# Antibody Fv substitutions against PqqD

The target was the pyrroloquinoline quinone biosynthesis peptide chaperone PqqD from a Verrucomicrobiota bacterium.

Target sequence: MPFTMPIEIADAAQLRLAKGVRLQTDSATGKSVLLFPEGIVELNETAQEILSRCNGRTLNEIVRALAEEYDSDVATLAADVRETLTDLHQRKLIELT

Starting Fv, numbered sequentially along each chain: VH: QVQLVQSGAEVKKPGSSVKVSCKASGGTFGILPVSWVRQAPGQGLEWMGWINPVFGSTNYAQKFQGRVIITADESSNTAYMELNSLKSEDTAVYYCAKSGLPDSSKSPLSLLSQLGIWGQGTMVTVSS VL: DIVLTQTPLSLPVSLGDQASISCRSSQSLVGSLGYTYLHWYLQKPGQSPKLLIYKVSNRASGVPDRFSGSGSGTDFTLKISRVEAEDLGVYFCSQLSNSFRITFGAGTKLELK

Predicted complex (target, then binder):
Amino acid sequence: MPFTMPIEIADAAQLRLAKGVRLQTDSATGKSVLLFPEGIVELNETAQEILSRCNGRTLNEIVRALAEEYDSDVATLAADVRETLTDLHQRKLIELT
Amino acid sequence: QVQLVQSGAEVKKPGSSVKVSCKASGGTFGILPVSWVRQAPGQGLEWMGWINPVFGSTNYAQKFQGRVIITADESSNTAYMELNSLKSEDTAVYYCAKSGLPDSSKSPLSLLSQLGIWGQGTMVTVSS
Amino acid sequence: DIVLTQTPLSLPVSLGDQASISCRSSQSLVGSLGYTYLHWYLQKPGQSPKLLIYKVSNRASGVPDRFSGSGSGTDFTLKISRVEAEDLGVYFCSQLSNSFRITFGAGTKLELK
């Protein structure tokens, strides 16, 4: 089991999927997963929406992109996004640059 | 609902090879892994290995390393398991099985390893 | 590889009994991403195995609530609160290792007395 290292994600940090990880929709089920050669990670809807926007965007840019798509309170959305990104980073599914 | 349909029973001589097919029916093969599991008569289940069809990457049980080859052909919706250098103890029913996705609203982030969809099995008899 | 030891190997019951099946692993099964990848399957006579419980305690689609799974670390239990005739067969536990390999227990045959 890898150690979990809590790291605060800076607002200006750029977010990408970890090296060798792909986000892909399974056409058989319509559900999205994270793929890597050794395995597959299932996702909930929140993680899927956030990860689809992890293409070099900052935390703030992801929140803005999601806010444009959904009528949500921005402060609540930002908190949810930060919590999810922190969890994904701790699990080594995303990386900061 | 996707069904896995396997090739028919085979009778083989020791030292030969067998290649069992597993075709997705009623839907696409998709991107989820396919495992091969065997069961000798009166015995338990034995995982042989799996393939990630997107990457073509495989992982084999230690016991079968060097004797088993698992492949997938996306265009034909079919996975294959080839077992070489057959012995009488390889007499078994061979199953393909596919990982299933649970309801995504309940499971935030976890590896898929449960085998939700199983083929009907293929009897391979190795007789001297 | 991780060894899963199931007990008992044979479990005679009467219909309506509670049944309890144990699966013990040679190592802790807490795996990648903090989940325990311990699953249960039922193989009815003449049929392919079917998934019952995944990740210790989650029932697969269509599995009745008389089936429950529990446990942690190395010790896991499948319980059937009231055995019905369609529950007879062989139960297997399985696990996913940190090297992404699957192993099965030897099975527990649930059969009528």

Every structure and effect on binding described here was predicted computationally rather than measured.

## CDR-H3 and the strand around target E42

VH S104L/S107Q was predicted to be tolerated, ranking about level with the starting design, which remained the incumbent. VH S107 had hydrogen-bonded to target E42, whereas glutamine only grazed it. VH S104 had brushed target K31, L43 and N44, and leucine found no lasting partner. The hydrogen bond from VH S107 therefore appeared dispensable.

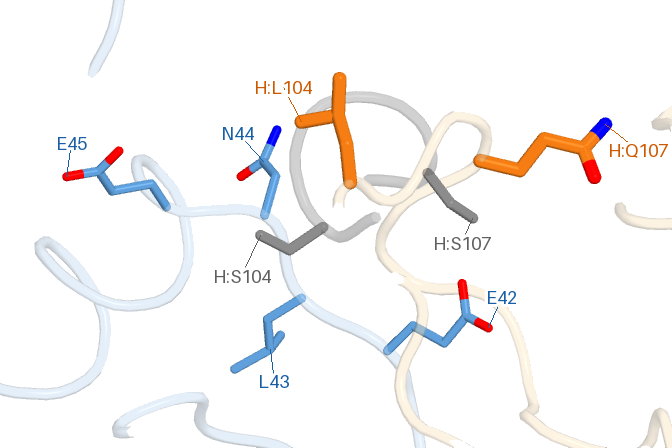
VH S104L/S107Q near target E42, L43, N44 and E45, with old side chains in gray, new ones in orange and target residues in blue. Here and below, any dashes link polar atoms that lie close in one sampled model; some don't hold up in repeat predictions, and the text doesn't count them.

VH S57T/S107P/L112P was predicted to be severely damaging, and the mutant could not be placed reliably on the target. In the incumbent, VH S57 hydrogen-bonded to the backbone of target P37, and VH L112 paired backbone to backbone with target I40. Proline lacks an amide hydrogen and restricts the main chain, so it may have broken that pairing, although no substitution was tested alone.

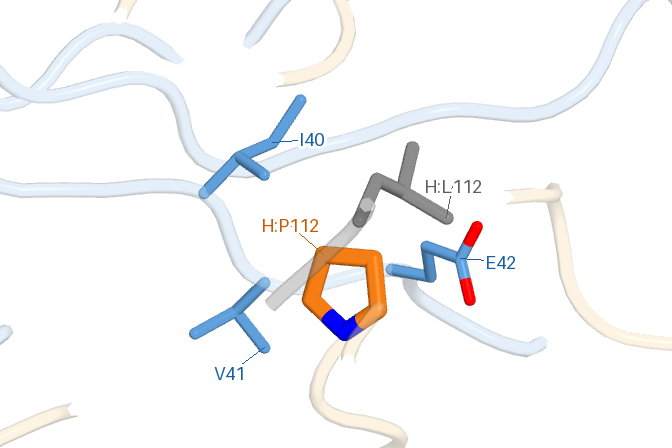
VH L112P beside target I40, V41 and E42.

The mutant combining VH S107R/P108R with VL N98M ranked far worse. VH P108 had rested against target N44, and VL N98 had only skimmed target M1. No dependable complex emerged to show the new contacts. Arginine might seem suited to nearby target E42, but adjacent long, charged side chains and the loss of a rigid proline may have unsettled the loop.

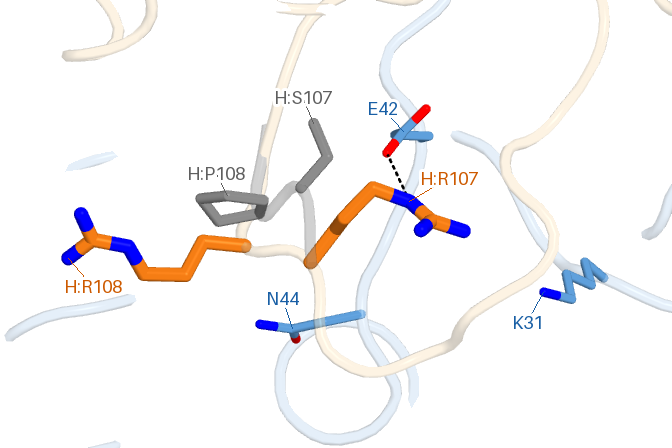
VH S107R/P108R near target K31, E42 and N44.

## CDR-H1 and the light-chain contacts

VH I31L with VL L33N was predicted to bind more tightly and became the incumbent. VH L31 still lay against target Q24, but isoleucine's packing and backbone hydrogen bond with target D26 were absent in this comparison. VL L33 had contacted target V41 and R91, with a backbone hydrogen bond to the latter, while asparagine only brushed R91. These losses did not explain the improvement.

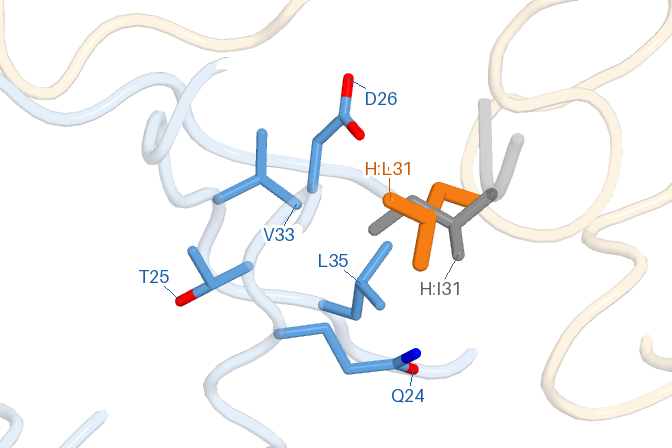
VH I31L beside target Q24, T25, D26, V33 and L35.

VH P33I with VL N33Q/F100Y was computed to be favorable and took over as the incumbent. VL Q33 lay against target R91 and hydrogen-bonded to target D87, plausibly because glutamine reaches one methylene farther than asparagine. VH I33 contacted target G39, where proline had touched I40. VL Y100 preserved phenylalanine's packing against target F36 and E38, while VH L109 lost contact with target V41. The new hydrogen bond may have helped, but the gain belonged to the combination.

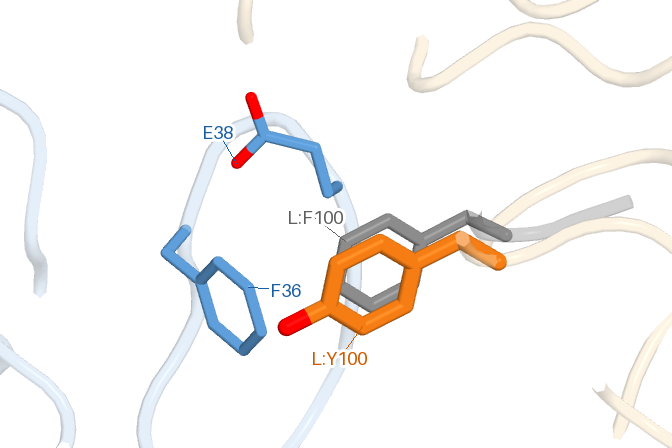
VL F100Y against target F36 and E38.

VH L31I/P102L/S107I was predicted to bind much more weakly. VH L102 kept the backbone hydrogen bond to target K31 but lost proline's packing against target V33 and E42, suggesting that the compact ring fitted this spot better. VH I107 had no persistent contact. VH I31 touched target Q24 and L35, whereas leucine in the incumbent touched Q24 and D26. Elsewhere, VH L109 regained target V41 and VH F55 lost target G20.

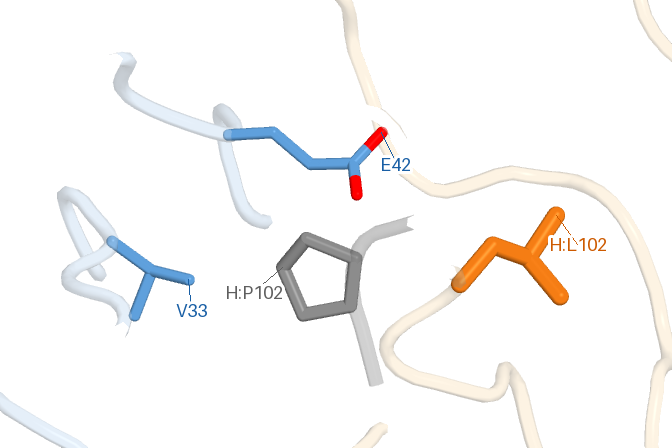
VH P102L beside target V33 and E42.

## The surface around target F36 and P37

VH L32S/F55H/L111I ranked much worse and gave no trustworthy binding pose. All the replaced residues had made nonpolar contacts: VH L32 with target I40, VH L111 with target F36, and VH F55 with target G20, L35, F36 and P37. Serine and histidine are more polar, and isoleucine branches closer to the backbone, so together they probably covered this hydrophobic surface less well.

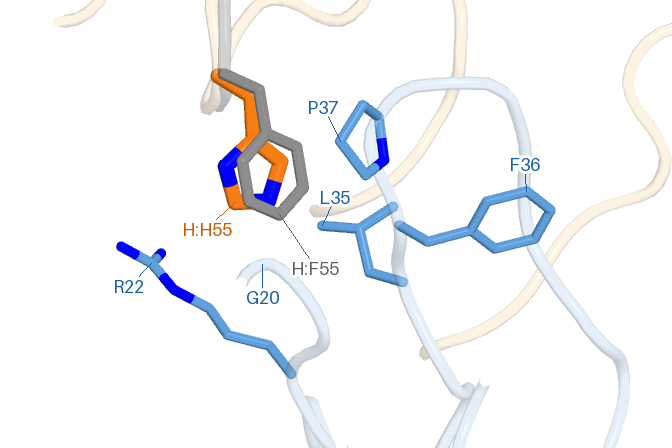
VH F55H, overlaid on the incumbent's pose, with target G20, R22, L35, F36 and P37.

VH S57Q/S104R with VL Y100E was computed to be strongly unfavorable, and its position on the target was uncertain. Glutamate removed the ring that had lain against target F36 and E38 and could have been repelled by E38. Glutamine may also have been too long to reproduce the hydrogen bond from VH S57 to target P37. VH S104 had no regular partner to lose.

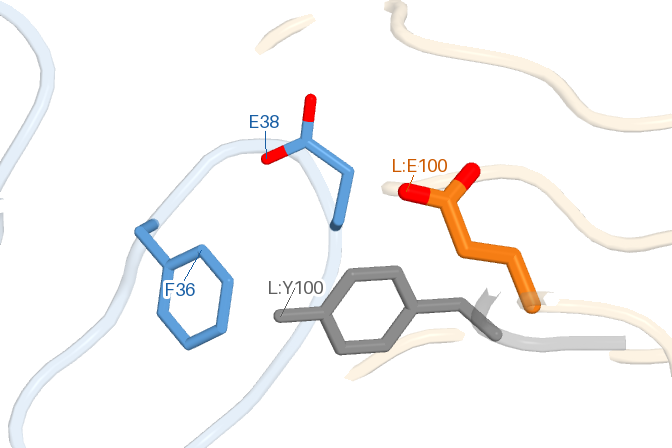
VL Y100E, superposed on the incumbent's pose, near target F36 and E38.

VH S104A/L111Y was predicted to bind worse. VH A104 settled against target E42, L43 and N44, where serine had made no lasting contact. VH Y111 retained leucine's contact with target F36, reached E38 and G39, and hydrogen-bonded to the E38 backbone. The contacts did not account for the decline, and a larger footprint was evidently no guarantee of a better prediction.

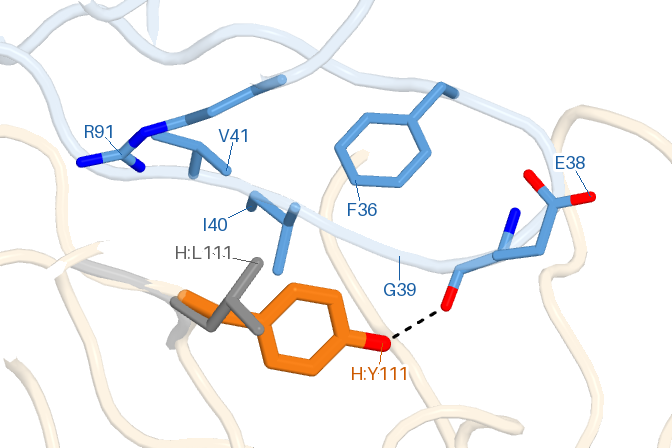
VH L111Y among target F36, E38, G39, I40, V41 and R91.

## CDR-H3 and its neighboring loops

VH P108G with VL Y35N/A60F ranked worse. Glycine merely grazed target E42 and N44, where proline had sat against N44. VL N35 came into faint contact with target R91, and VL position 60 remained unengaged. VH S107 gained a backbone hydrogen bond to target N44, and VH L109 reached target L88. However, VH L109 lost its backbone pairing with target E42, and VL Q33 its bond to target D87. A more flexible CDR-H3 was one possible cause.

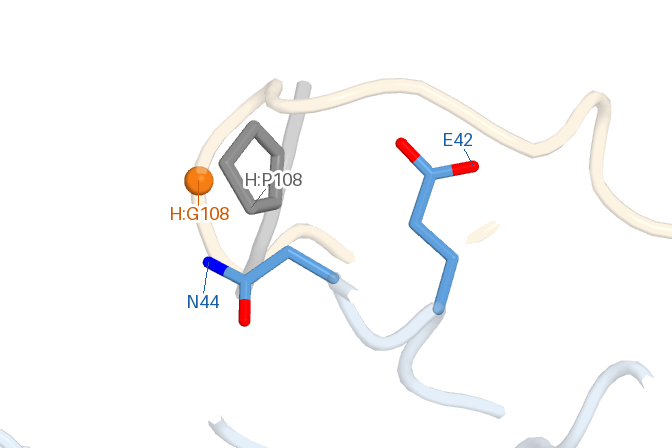
VH P108G beside target E42 and N44.

VH G30K/V54F/D103S was computed to be unfavorable. VH F54 added target Q24 to valine's contacts with R22 and L35, while VH K30 and S103 stayed marginal, like the residues they replaced. New hydrogen bonds joined VH T28 to target D26 and VH S105 to target E42. In exchange, VH P102 lost its bond to target K31, VL Q33 its bond to target D87, and VH F55 its contact with target G20. The added bulk may have displaced established contacts.

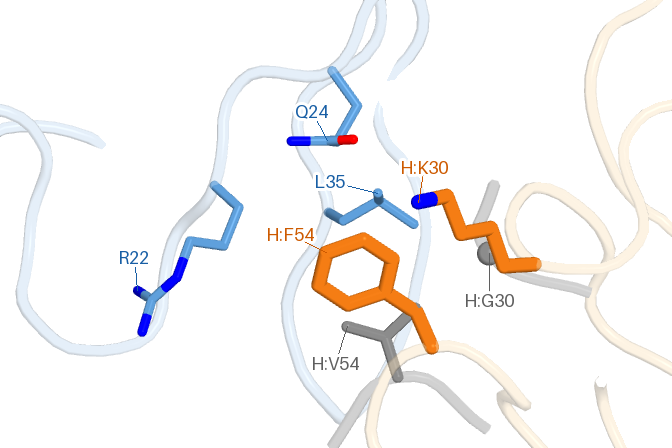
VH G30K/V54F near target R22, Q24 and L35.

VH F55L/P102G/L112F was predicted to be highly damaging, with no convincing complex. Leucine offered less surface than the VH F55 ring that had spanned target G20 and L35 to P37. Glycine removed the proline resting against target V33 and E42, and phenylalanine added bulk where VH L112 had fitted against target I40 and E42. Any of these could have been responsible, so preserving hydrophobic character alone seemed an unsafe guide.

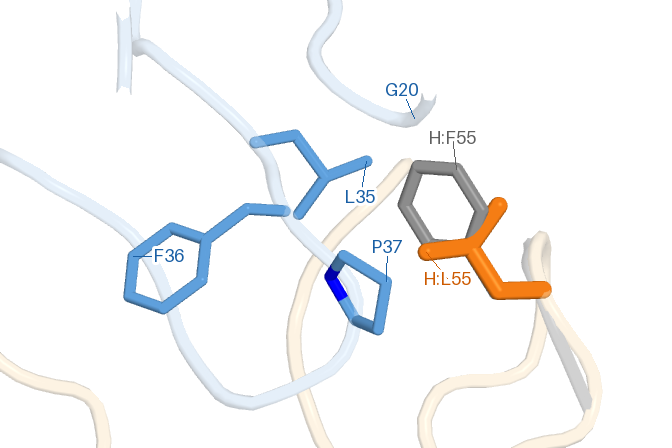
VH F55L, laid onto the incumbent's pose, with target G20, L35, F36 and P37.

VH S57A/S107N/S110T was predicted to bind more weakly. VH T110 kept both the backbone and side-chain hydrogen bonds to target E42, and VH N107 touched that residue as lightly as serine had. VH A57 still lay against target P37 but had no hydroxyl to bond to its backbone. VH L109 picked up target L43, while VL Q33 lost target D87. The missing hydrogen bonds offered the likeliest explanation.

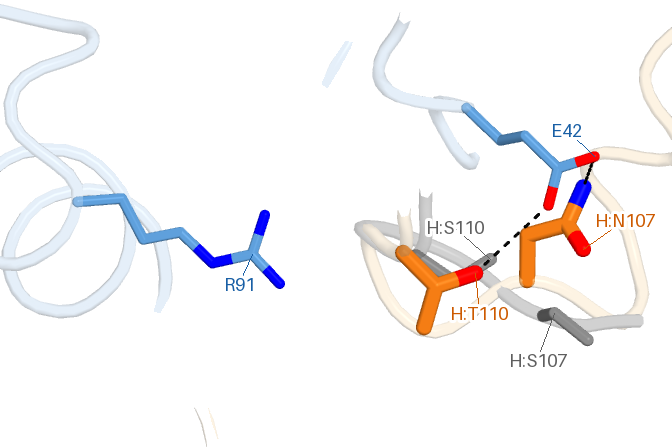
VH S107N/S110T with target E42 and R91.

## The CDR-H2 and CDR-H1 side of the interface

VH V54E/D103W ranked far below the incumbent and could not be positioned with confidence. VH V54 had nestled against target R22 and L35. Glutamate could in principle pair with the arginine, but it would also put a charge against the leucine. Tryptophan introduced a large ring where VH D103 had only skimmed target E42, and the two effects could not be separated.

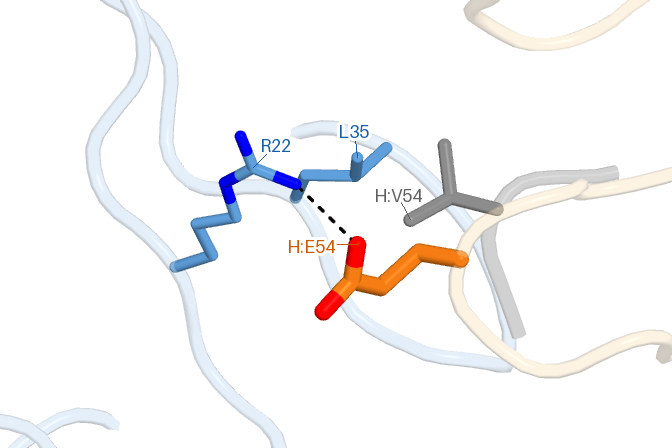
VH V54E beside target R22 and L35.

VH I33R/D103E was predicted to bind far worse, leaving no reliable structure to inspect. VH I33 had sat against target G39, where a close approach to the backbone may leave little room for a long, charged arginine. Glutamate at VH 103 kept aspartate's charge but could have carried it closer to target E42.

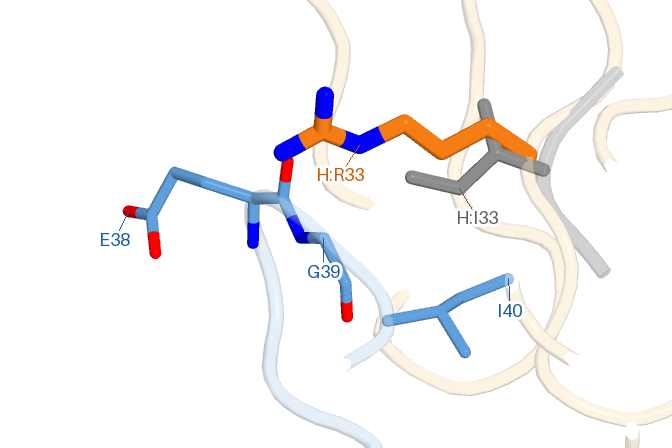
VH I33R, overlaid on the incumbent's pose, near target E38, G39 and I40.

VH S57L/L101A was computed to be very unfavorable, and the binding mode was unresolved. Leucine could not supply serine's hydrogen bond to the backbone of target P37. VH L101 had only brushed target D26 and T29, although it may have supported its own loop. Every mutant replacing VH S57 had ranked worse, which suggested a need for a small, unbranched hydrogen-bond donor, though each carried other substitutions.

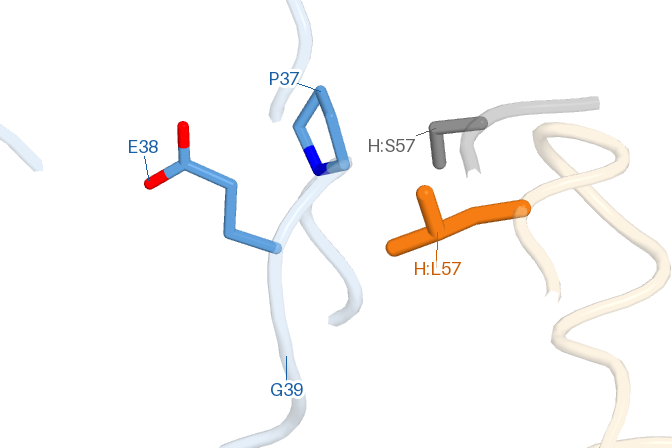
VH S57L near target P37, E38 and G39.

VH L31F/S104D ranked worse. VH F31 kept leucine's contacts with target Q24 and D26 and extended to V33 and L35. VH D104 lightly touched target K31 and E42, where serine had been unengaged. The wider packing did not explain the result, though aspartate may have been repelled by E42.

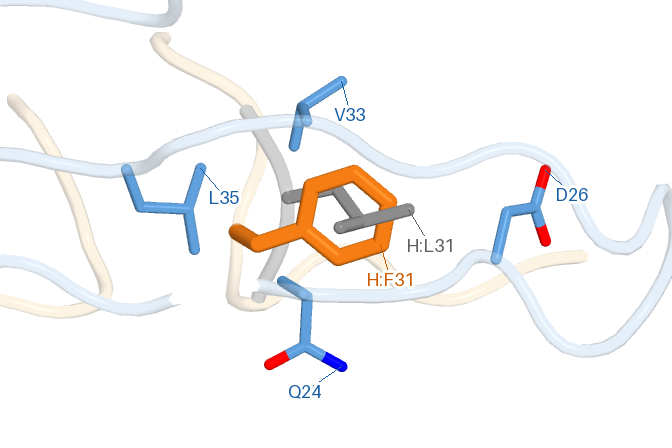
VH L31F against target Q24, D26, V33 and L35.

## The whole interface

The best design carried VH I31L/P33I and VL L33Q/F100Y, with VL position 33 having passed through asparagine. It ranked far better than the start, and its predicted interface was moderately confident.

Final sequences: VH: QVQLVQSGAEVKKPGSSVKVSCKASGGTFGLLIVSWVRQAPGQGLEWMGWINPVFGSTNYAQKFQGRVIITADESSNTAYMELNSLKSEDTAVYYCAKSGLPDSSKSPLSLLSQLGIWGQGTMVTVSS VL: DIVLTQTPLSLPVSLGDQASISCRSSQSLVGSQGYTYLHWYLQKPGQSPKLLIYKVSNRASGVPDRFSGSGSGTDFTLKISRVEAEDLGVYFCSQLSNSYRITFGAGTKLELK

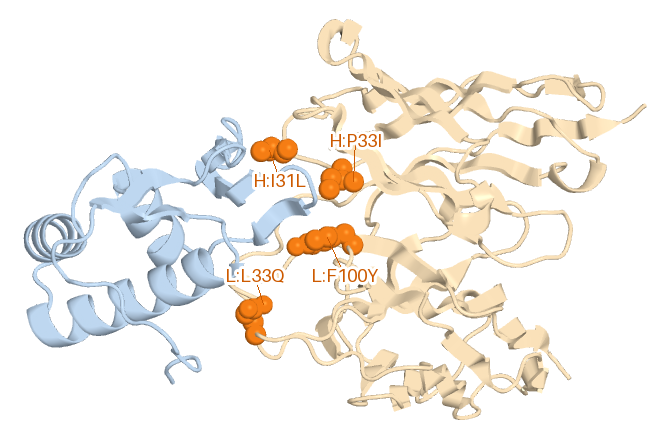
The final complex, with the target in pale blue, the Fv in pale orange and side chains that differ from the start as orange spheres.

The predictions favored a CDR-H3 that paired with the target's I40–E42 strand through the backbones of VH L109, S110 and L112. Target E42 also took a side-chain hydrogen bond from VH S110, which threonine could reproduce, and a salt bridge from VL K55. Prolines at VH 102 and 108 appeared to suit the packing against target V33 and N44.

Around target L35–I40, the favored design presented aromatic rings at VH 50, VH 55 and VL 100, and aliphatic side chains at VH 32, 33, 54 and 111. The small polar VH N52 and S57 bonded to the backbone of target F36 and P37. At the edges, it placed leucine at VH 31 against target Q24 and D26, and glutamine at VL 33 within reach of target D87 and R91.

Because substitutions were always tested in groups, these preferences remained inferences. The predictions argued against placing charges on the nonpolar contacts, putting proline in the paired stretch of CDR-H3, replacing VH S57 or the prolines at VH 102 and 108, and enlarging side chains merely to touch more of the target.